# A nanobody against Drosophila glutathione S-transferase D1

The target was the C-terminal domain of glutathione S-transferase D1 from Drosophila melanogaster.

Target sequence: CPKKRAVINQRLYFDMGTLYQSFANYYYPQVFAKAPADPEAFKKIEAAFEFLNTFLEGQDYAAGDSLTVADIALVATVSTFEVAKFEISKYANVNRWYENAKKVTPGWEENWAGCLEFKKYF

Starting nanobody, numbered sequentially rather than by an antibody scheme: EVQLVESGGRLVRTGGSLRLSCAASGSINDGYITGWFRQAPGKEREVVALIEYGGIWRWHADFVKGRFTISRDNAKNTVYLQMNSLKPEDTAVYYCAAKDPPNGRRYWGQGTQVTVSS

Predicted structure:
């Protein structure tokens, strides 16, 4: 369906261009370079989670009523925020979606094993 | 093992431009973060800019935003720092660095001196 494909593509763009970028812009300078935390970069994380929370309003998955590649990509990105101890539970729709997605996403255990290696930096 | 060699540092006038190069050799992969640091006399080393080896992410410290641009030439395995609108306070030894996030090991180049005259 062209409309569903367009939503899937929009969610993938959001993941790469907004959600992942917000993570890297805030955390990577601190972790890799001992730079001080940037409050403006943190506000961008909060804005990205507000968008994701809105996307998930009234639906089970990122692009609608079924699991797609958009969910797989977003779950991997959200898992990095969990590792960094960002308060995901502040966003009710994201939290509901994420807890379910961990149970149903193919390859979750491998993703989480990689995240645990990264966790030692937080 | 990664080896990093900087080049391009020299004396330039205030307002001038300069491009630094960092040639990398050895085992580098998509997970590496590379970048530029600087150290002025009597000051601690500070991060200037970072770039992801295998991705699209790049980042610049606030004190250089709009003036410096980090970039990468994958074919040459080289990271660049384009420095425009140089100020005397940019005078420092500039170091290239690379870090493999999974093991935390960081590699440094020898440094290249940039001096900006009044």
């Amino acid at each position: 369906c062209p409309k569903k494909r367009a939503v899937i593509n929009q969610r993938l763009y959001f993941d790469m261009g907004t959600l992942y970028q917000s993570f890297a812009n805030y955390y990577y300078p601190q972790v890799f370079a001992k730079a001080p935390a940037d409050p403006e970069a943190f506000k961008k994380i909060e804005a990205a989670f507000e968008f994701l929370n809105t996307f998930l309003e009234g639906q089970d998955y990122a692009a609608g009523d079924s699991l797609t590649v958009a969910d797989i990509a977003l779950v991997a990105t959200v898992s990095t925020f969990e590792v960094a101890k960002f308060e995901i539970s502040k966003y009710a729709n994201v939290n509901r979606w994420y807890e379910n997605a961990k149970k149903v996403t193919p390859g979750w255990e491998e993703n989480w094993a990689g995240c645990l290696e990264f966790k030692k930096y937080f | 093992e990664v080896q990093l060699v900087e080049s391009g540092g020299r004396l330039v006038r205030t307002g001038g431009s300069l491009r630094l190069s960092c040639a990398a050799s050895g085992s580098i992969n998509d997970g590496y973060i590379t970048g530029w640091f600087r150290q002025a006399p009597g000051k601690e080393r500070e991060v200037v800019a970072l770039i992801e080896y295998g991705g699209i992410w790049r980042w610049h410290a606030d004190f250089v935003k709009g003036r410096f641009t980090i970039s990468r030439d994958n074919a040459k395995n080289t990271v660049y720092l384009q420095m425009n609108s140089l100020k005397p306070e940019d005078t420092a030894v500039y170091y290239c660095a690379a870090k493999d996030p999974p093991n935390g090991r960081r590699y440094w180049g020898q440094g290249t001196q940039v001096t900006v005259s009044s």

All structures and outcomes described here were predicted by computation, and none was measured experimentally.

## Contacts in CDR3 and CDR2

The first mutant, P102→V in the binder's CDR3, was predicted to be tolerated, with no clear gain or loss. Proline had formed a backbone hydrogen bond to target K120, and valine did the same. A main-chain bond can survive a change of side chain, which probably explained the neutral result. The starting sequence remained the working design.

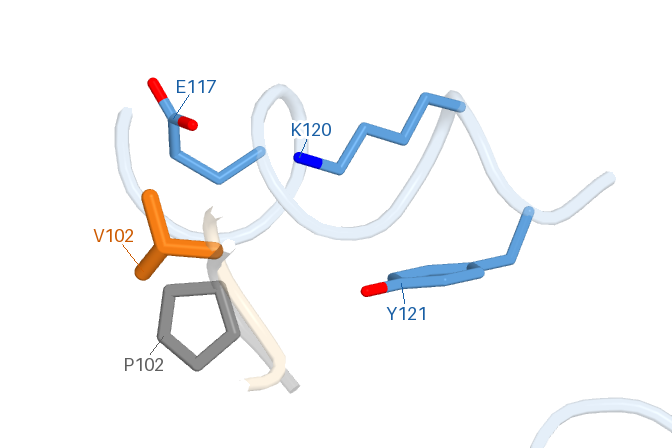
P102→V is shown with the old side chain in gray, the new one in orange, and target E117, K120 and Y121 in blue. Only one of the repeated predictions is pictured each time, with dashes for its possible hydrogen bonds; some don't hold up in repeat predictions, and the text doesn't count them.

With L50→I + W59→N in CDR2, the modelled interface deteriorated sharply. Binder W59 had rested against target P29, which L50 only grazed, and the mutant could not be placed on the target with confidence. An indole offers a proline ring a broad surface that small, polar asparagine lacks. That loss was a plausible cause, although the edits were not separated. Neither was kept.

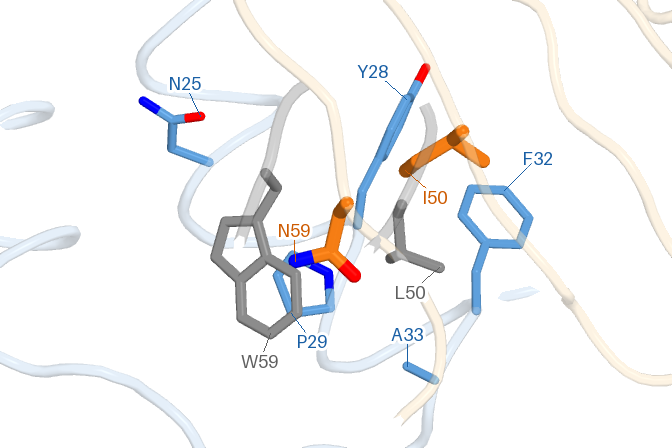
W59→N + L50→I is shown near target N25, Y28, P29, F32 and A33.

The CDR3 pair P101→L + N103→T was predicted to be advantageous. Binder P101 had lain against target F32, whereas leucine reached target Y28 and F118 and preserved the backbone hydrogen bond to Y121. Target F32 now met binder F37 and L50, and binder K99 gained contact with target Y121. Position 103 made only slight contact before and after. A longer hydrophobic side chain fitting among aromatic rings therefore seemed the likelier explanation, though threonine could have contributed. Both edits entered the working design.

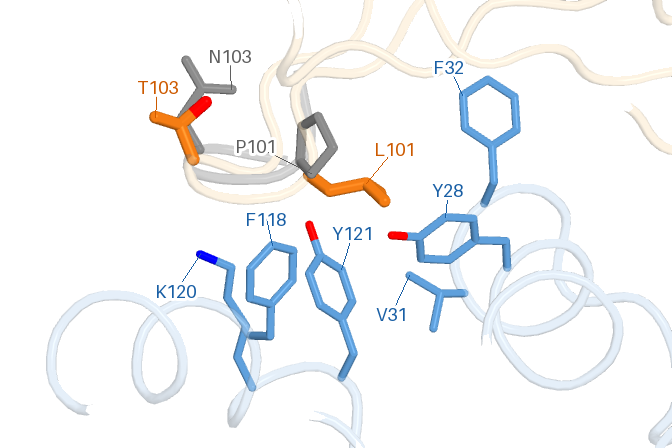
P101→L + N103→T is shown with target Y28, V31, F32, F118, K120 and Y121.

The modelled interface improved with R106→D, also in CDR3. Arginine had hydrogen-bonded to the backbone of target F32 in the starting complex but had no stable contact in the working design. Aspartate merely brushed that phenylalanine, and binder K99 lost its packing with target Y121. These contacts did not explain the gain. The edit was carried forward.

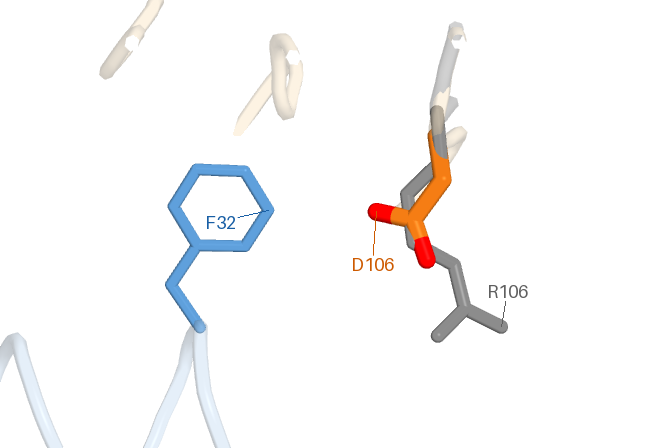
R106→D is shown beside target F32.

## Around target Y20 and Y28

Combining W57→S + R58→I + T103→N was predicted to be severely damaging. In CDR2, W57 had covered Q21, A24, N25 and Y28 along a target helix and hydrogen-bonded to N25. Serine touched target Y20 instead, while binder I58 gained a backbone hydrogen bond to target Q21. In CDR3, the restored N103 stayed peripheral and L101 lost target Y28. The shifted contacts suggested that the binder had settled differently without the large indole. The mutant was discarded.

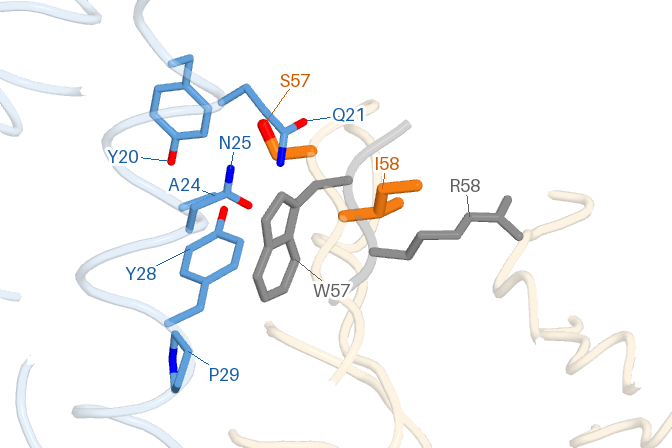
W57→S + R58→I is shown along target Y20, Q21, A24, N25, Y28 and P29.

The single CDR3 edit L101→N made the modelled interface deteriorate greatly. Leucine had nestled among target Y28, F118 and Y121. Asparagine retained the backbone bond to target Y121 but lay against F32, much as the original proline had. Binder F37 and L50 lost target F32, and binder W57 lost target Q21. The backbone bond was apparently insufficient without a hydrophobic side chain reaching into the aromatic cluster, and leucine stayed.

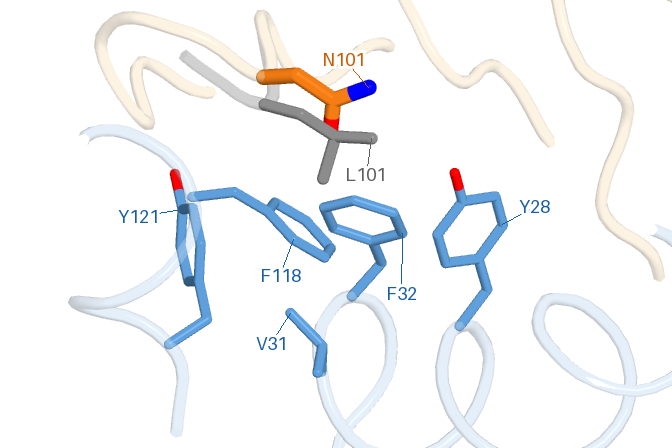
L101→N is shown among target Y28, V31, F32, F118 and Y121.

R58→T in CDR2 was predicted to be tolerated, and the working design was left unchanged. Both side chains only skimmed target N25, so arginine's length and charge seemed to matter little. This also hinted that position 58 had not been the main problem in the earlier triple mutant, although isoleucine was never tested alone.

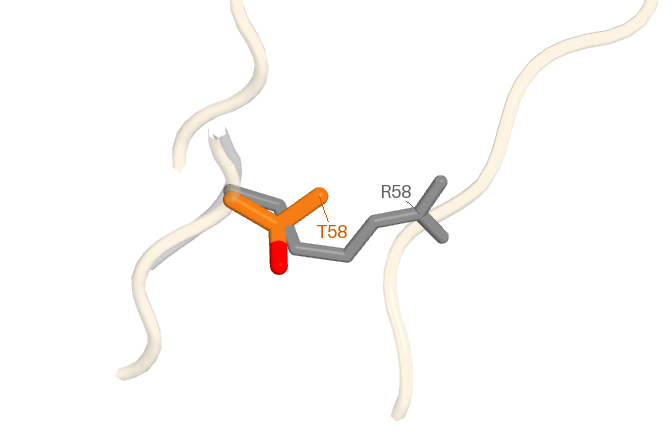
R58→T is shown with no target residue close enough to be drawn.

With I33→L + I56→R + P102→V, one edit in each CDR, the modelled interface improved. Binder I56 had contacted only target M16. Arginine kept that contact, lay against target Y20 and hydrogen-bonded to it, and added a backbone bond to target Q21. Its long aliphatic stem and polar tip plausibly suited this mixed surface.

Binder L33 touched target Y28 and F32 as isoleucine had, while V102, earlier neutral alone, added packing with target E117. Nearby, binder W57 exchanged target Q21 for P29, and binder E52 stopped packing against target Y20, though it still hydrogen-bonded there. Position 56 changed its contacts most, but the gain could not be assigned to it alone. All three edits joined the working design.

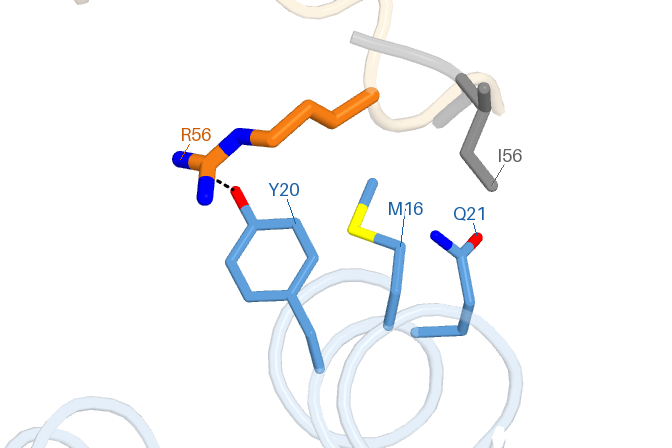
I56→R is shown with target M16, Y20 and Q21.

## Binder position 59 and target P29

W57→Y + W59→V in CDR2 was predicted to be strongly damaging. Tyrosine moved to target M16 and Y20, while valine took over target A24, N25, Y28 and P29, the patch that W57 had covered. Binder E52 and R56 both lost their hydrogen bonds to target Y20, and framework D62 came close to the similarly charged target D38. The smaller side chains appeared to let CDR2 slip along the helix. Both tryptophans were retained.

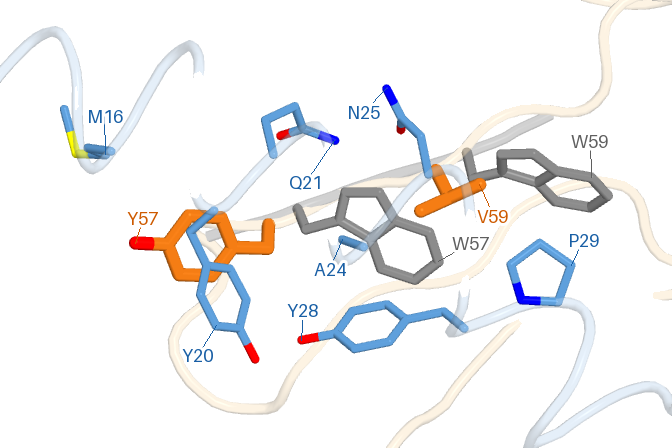
W57→Y + W59→V is shown along target M16, Y20, Q21, A24, N25, Y28 and P29.

The modelled interface also deteriorated severely with W59→I + A98→I + T103→Y. Binder W59 had packed against target P29, while in CDR3, A98 had scarcely reached target F32 and T103 had grazed target K120 and Y121. No reliable arrangement emerged for the mutant, so its contacts could not be read. Either the missing indole or the extra bulk in CDR3 might have been responsible. None of the edits was adopted.

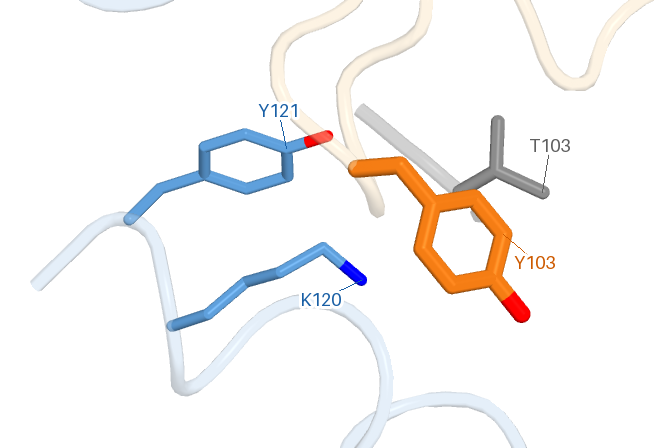
T103→Y is shown near target K120 and Y121, with the mutant laid onto the working design's pose.

W59→I + K99→M was likewise predicted to be highly damaging and was set aside. In CDR3, K99 had lain against target V31 and F32, but the mutant's placement was too uncertain to interpret. Methionine can often mimic the nonpolar stem of lysine, so suspicion fell more on removing the tryptophan from target P29, without proof.

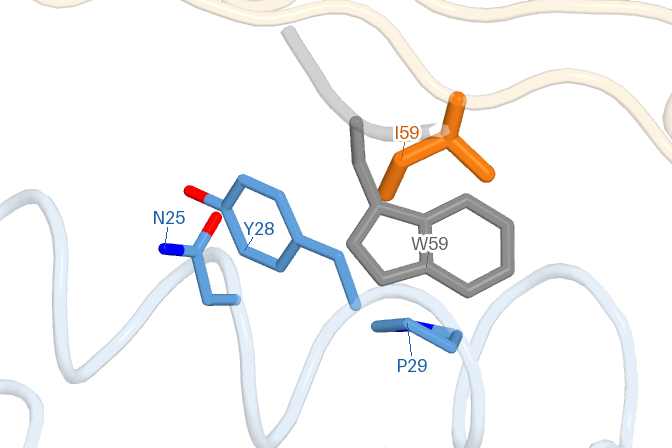
W59→I is shown beside target N25, Y28 and P29.

## Binder position 56 and target M16, Y20 and Q21

Under R56→I + A97→V + G104→E, the modelled interface deteriorated greatly. Returning to isoleucine in CDR2 kept target M16 but gave up Y20 and Q21. In CDR3, V97 still touched target F32, and E104 replaced glycine's backbone bond to target Y121 with packing against K120 and Y121 and a salt bridge to K120. Binder L50, K99 and L101 lost target P29, V31 and Y28, respectively. The new charge pair apparently could not offset such widespread losses, and the working design stood.

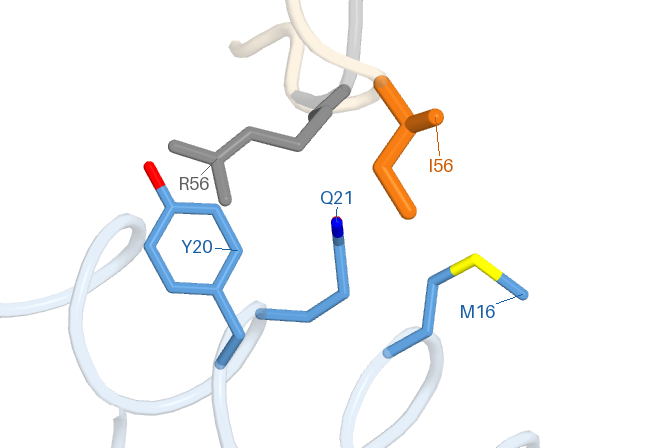
R56→I is shown with target M16, Y20 and Q21.

R56→S + A97→K was predicted to be very damaging too. Serine preserved the backbone bond to target Q21 but reached neither M16 nor Y20. Lysine exchanged alanine's packing against target F32 for a hydrogen bond to its backbone. Binder K99 shifted from target V31 to Y121, and binder L101 again lost target Y28. Both enlargements of A97 had coincided with this last loss, suggesting crowding in CDR3, although both mutants also lacked R56. The pair was dropped.

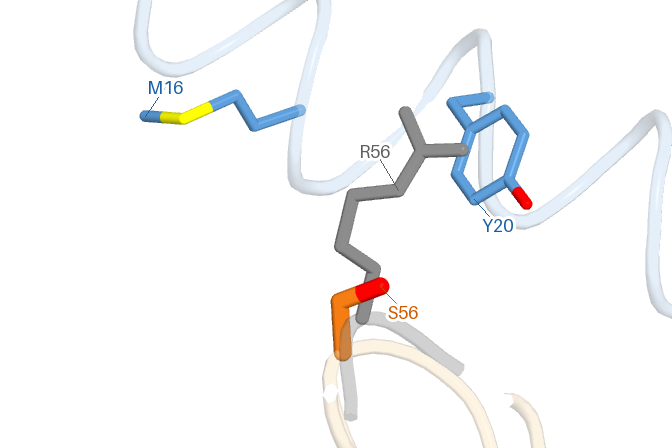
R56→S is shown near target M16 and Y20.

With E52→D + R56→F + K99→Y, the modelled interface deteriorated, though less steeply. In CDR2, aspartate maintained the hydrogen bond to target Y20, whereas phenylalanine kept target M16 and Q21 but lost Y20. In CDR3, Y99 retained target V31 and F32, packed against Y121, and hydrogen-bonded to Y121 and the V31 backbone. Binder W57 also gained target Y20. These additions brought no net benefit, perhaps because phenylalanine lacked arginine's polar tip. The edits were not kept.

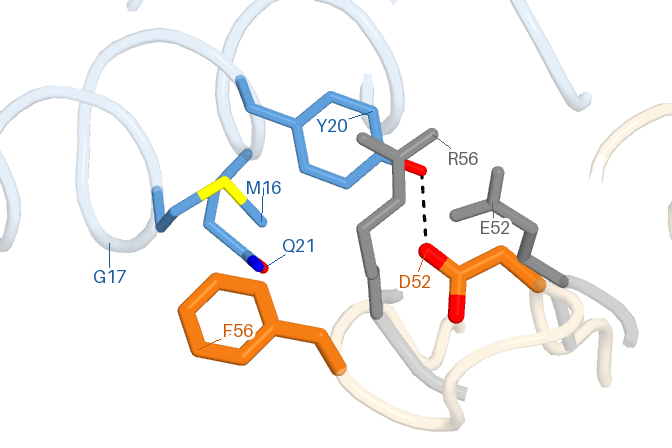
R56→F + E52→D is shown with target M16, G17, Y20 and Q21.

L33→I + R56→N + R58→Y was predicted to be damaging and was also passed over. Position 33 in CDR1 still met target Y28 and F32, and position 58 remained marginal. Asparagine, however, only brushed target Q21 and lost arginine's hold on M16 and Y20, while binder E52 resumed packing against that tyrosine. Together with the phenylalanine mutant, this suggested that position 56 needed both reach and hydrogen-bonding ability.

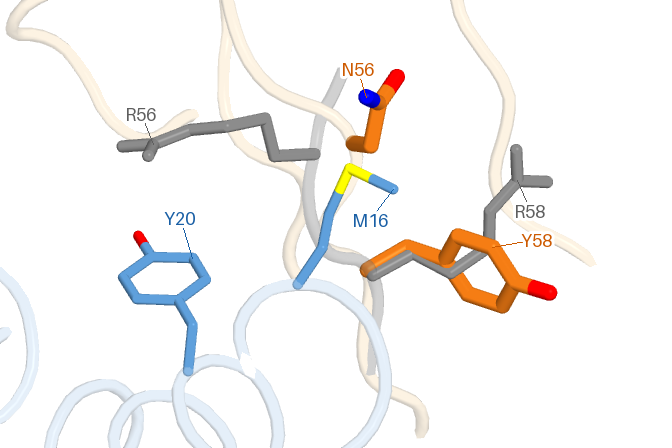
R56→N + R58→Y is shown near target M16 and Y20.

## CDR3 and the target's C-terminal helix

The modelled interface deteriorated with L101→K alone. Lysine kept the backbone bond to target Y121 but left the cluster of Y28, F118 and Y121 for F32. Binder F37 and L50 lost target F32, and binder L33 lost target Y28. Lysine had ample length, but burying its charge was probably unfavorable. Of the residues tried here, only leucine had occupied the cluster, and it remained in the working design.

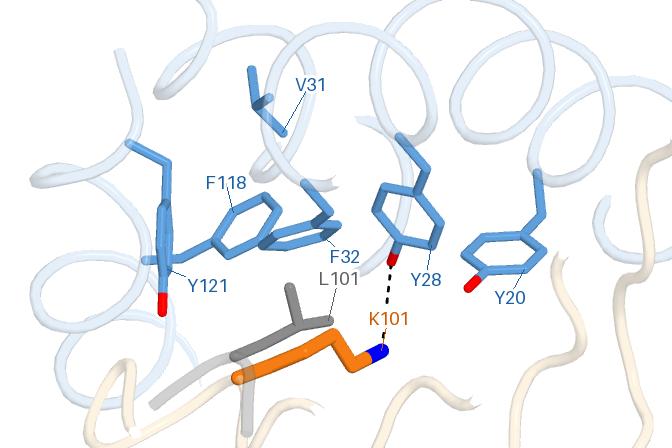
L101→K is shown among target Y20, Y28, V31, F32, F118 and Y121.

E52→Y + G104→N was predicted to be severely damaging. E52 in CDR2 had hydrogen-bonded to target Y20, and G104 in CDR3 had made a backbone bond to target Y121. The mutant yielded no trustworthy complex. Tyrosine may have been too bulky, or the loop may have depended on glycine's backbone freedom, but the causes could not be distinguished. Neither edit went forward.

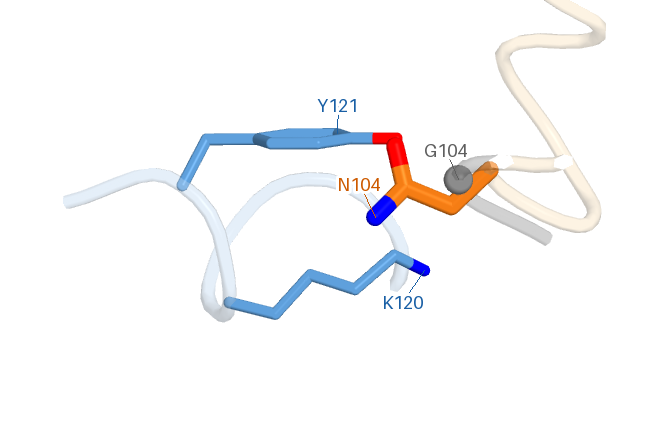
G104→N is shown near target K120 and Y121, with the mutant overlaid on the working design's pose.

With W59→M + V102→Y + D106→S, the modelled interface deteriorated drastically, and the working design was retained. Binder W59 had contacted target P29, V102 had engaged target E117 and K120, and D106 had grazed target F32. The mutant had no dependable placement to compare with these. Flexible methionine may have been a poor substitute for a flat ring, though either CDR3 edit could have contributed.

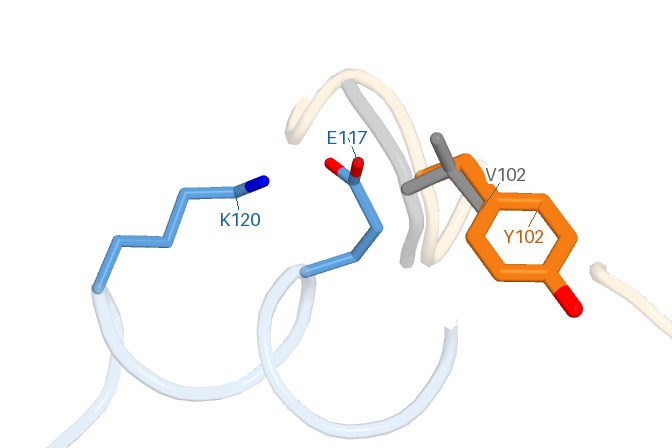
V102→Y is shown near target E117 and K120, with the mutant placed in the working design's pose.

## The whole interface

The best design carried I33→L + I56→R + P101→L + P102→V + N103→T + R106→D. Its modelled interface was greatly improved over the start and was predicted with confidence.

Final sequence: EVQLVESGGRLVRTGGSLRLSCAASGSINDGYLTGWFRQAPGKEREVVALIEYGGRWRWHADFVKGRFTISRDNAKNTVYLQMNSLKPEDTAVYYCAAKDLVTGRDYWGQGTQVTVSS

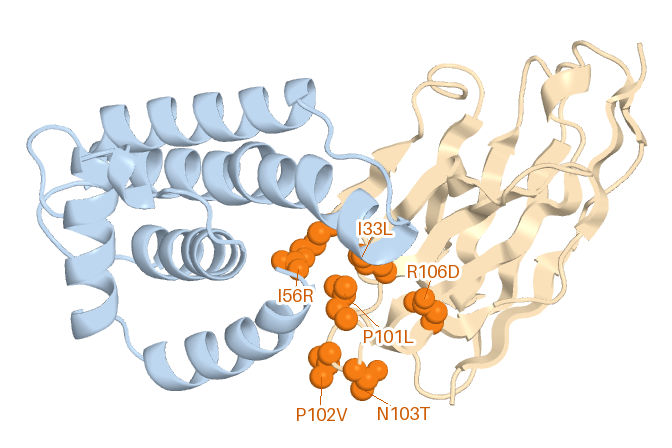
The final complex is shown with the target in pale blue, the binder in pale orange, and side chains that differ from the start as orange spheres.

The predictions favored a binder that surrounded the target's aromatic residues with nonpolar surface. The clearest preference, supported by single edits, was for leucine over a polar or charged residue at binder position 101, against target Y28, F118 and Y121. Binder L33, F37, L50, A97 and K99 enclosed target F32, while backbone bonds from binder positions 101, 102 and 104 tied CDR3 to target K120 and Y121. Aspartate was preferred to arginine at binder position 106, for no evident structural reason.

In CDR2, the predictions favored tryptophans at 57 and 59 over the target surface from A24 to P29, a long hydrogen-bonding arginine at 56 beside target M16 and Y20, and an acidic partner for that tyrosine at 52. These preferences came from combined edits and were less certain individually. Binder positions 58 and 102 each tolerated a substitution.

The changes to avoid, by these predictions, were shrinking either tryptophan, replacing R56, making position 101 polar and, more tentatively, enlarging A97 or G104. Extra hydrogen bonds or a salt bridge elsewhere did not rescue mutants that had given up the favored contacts.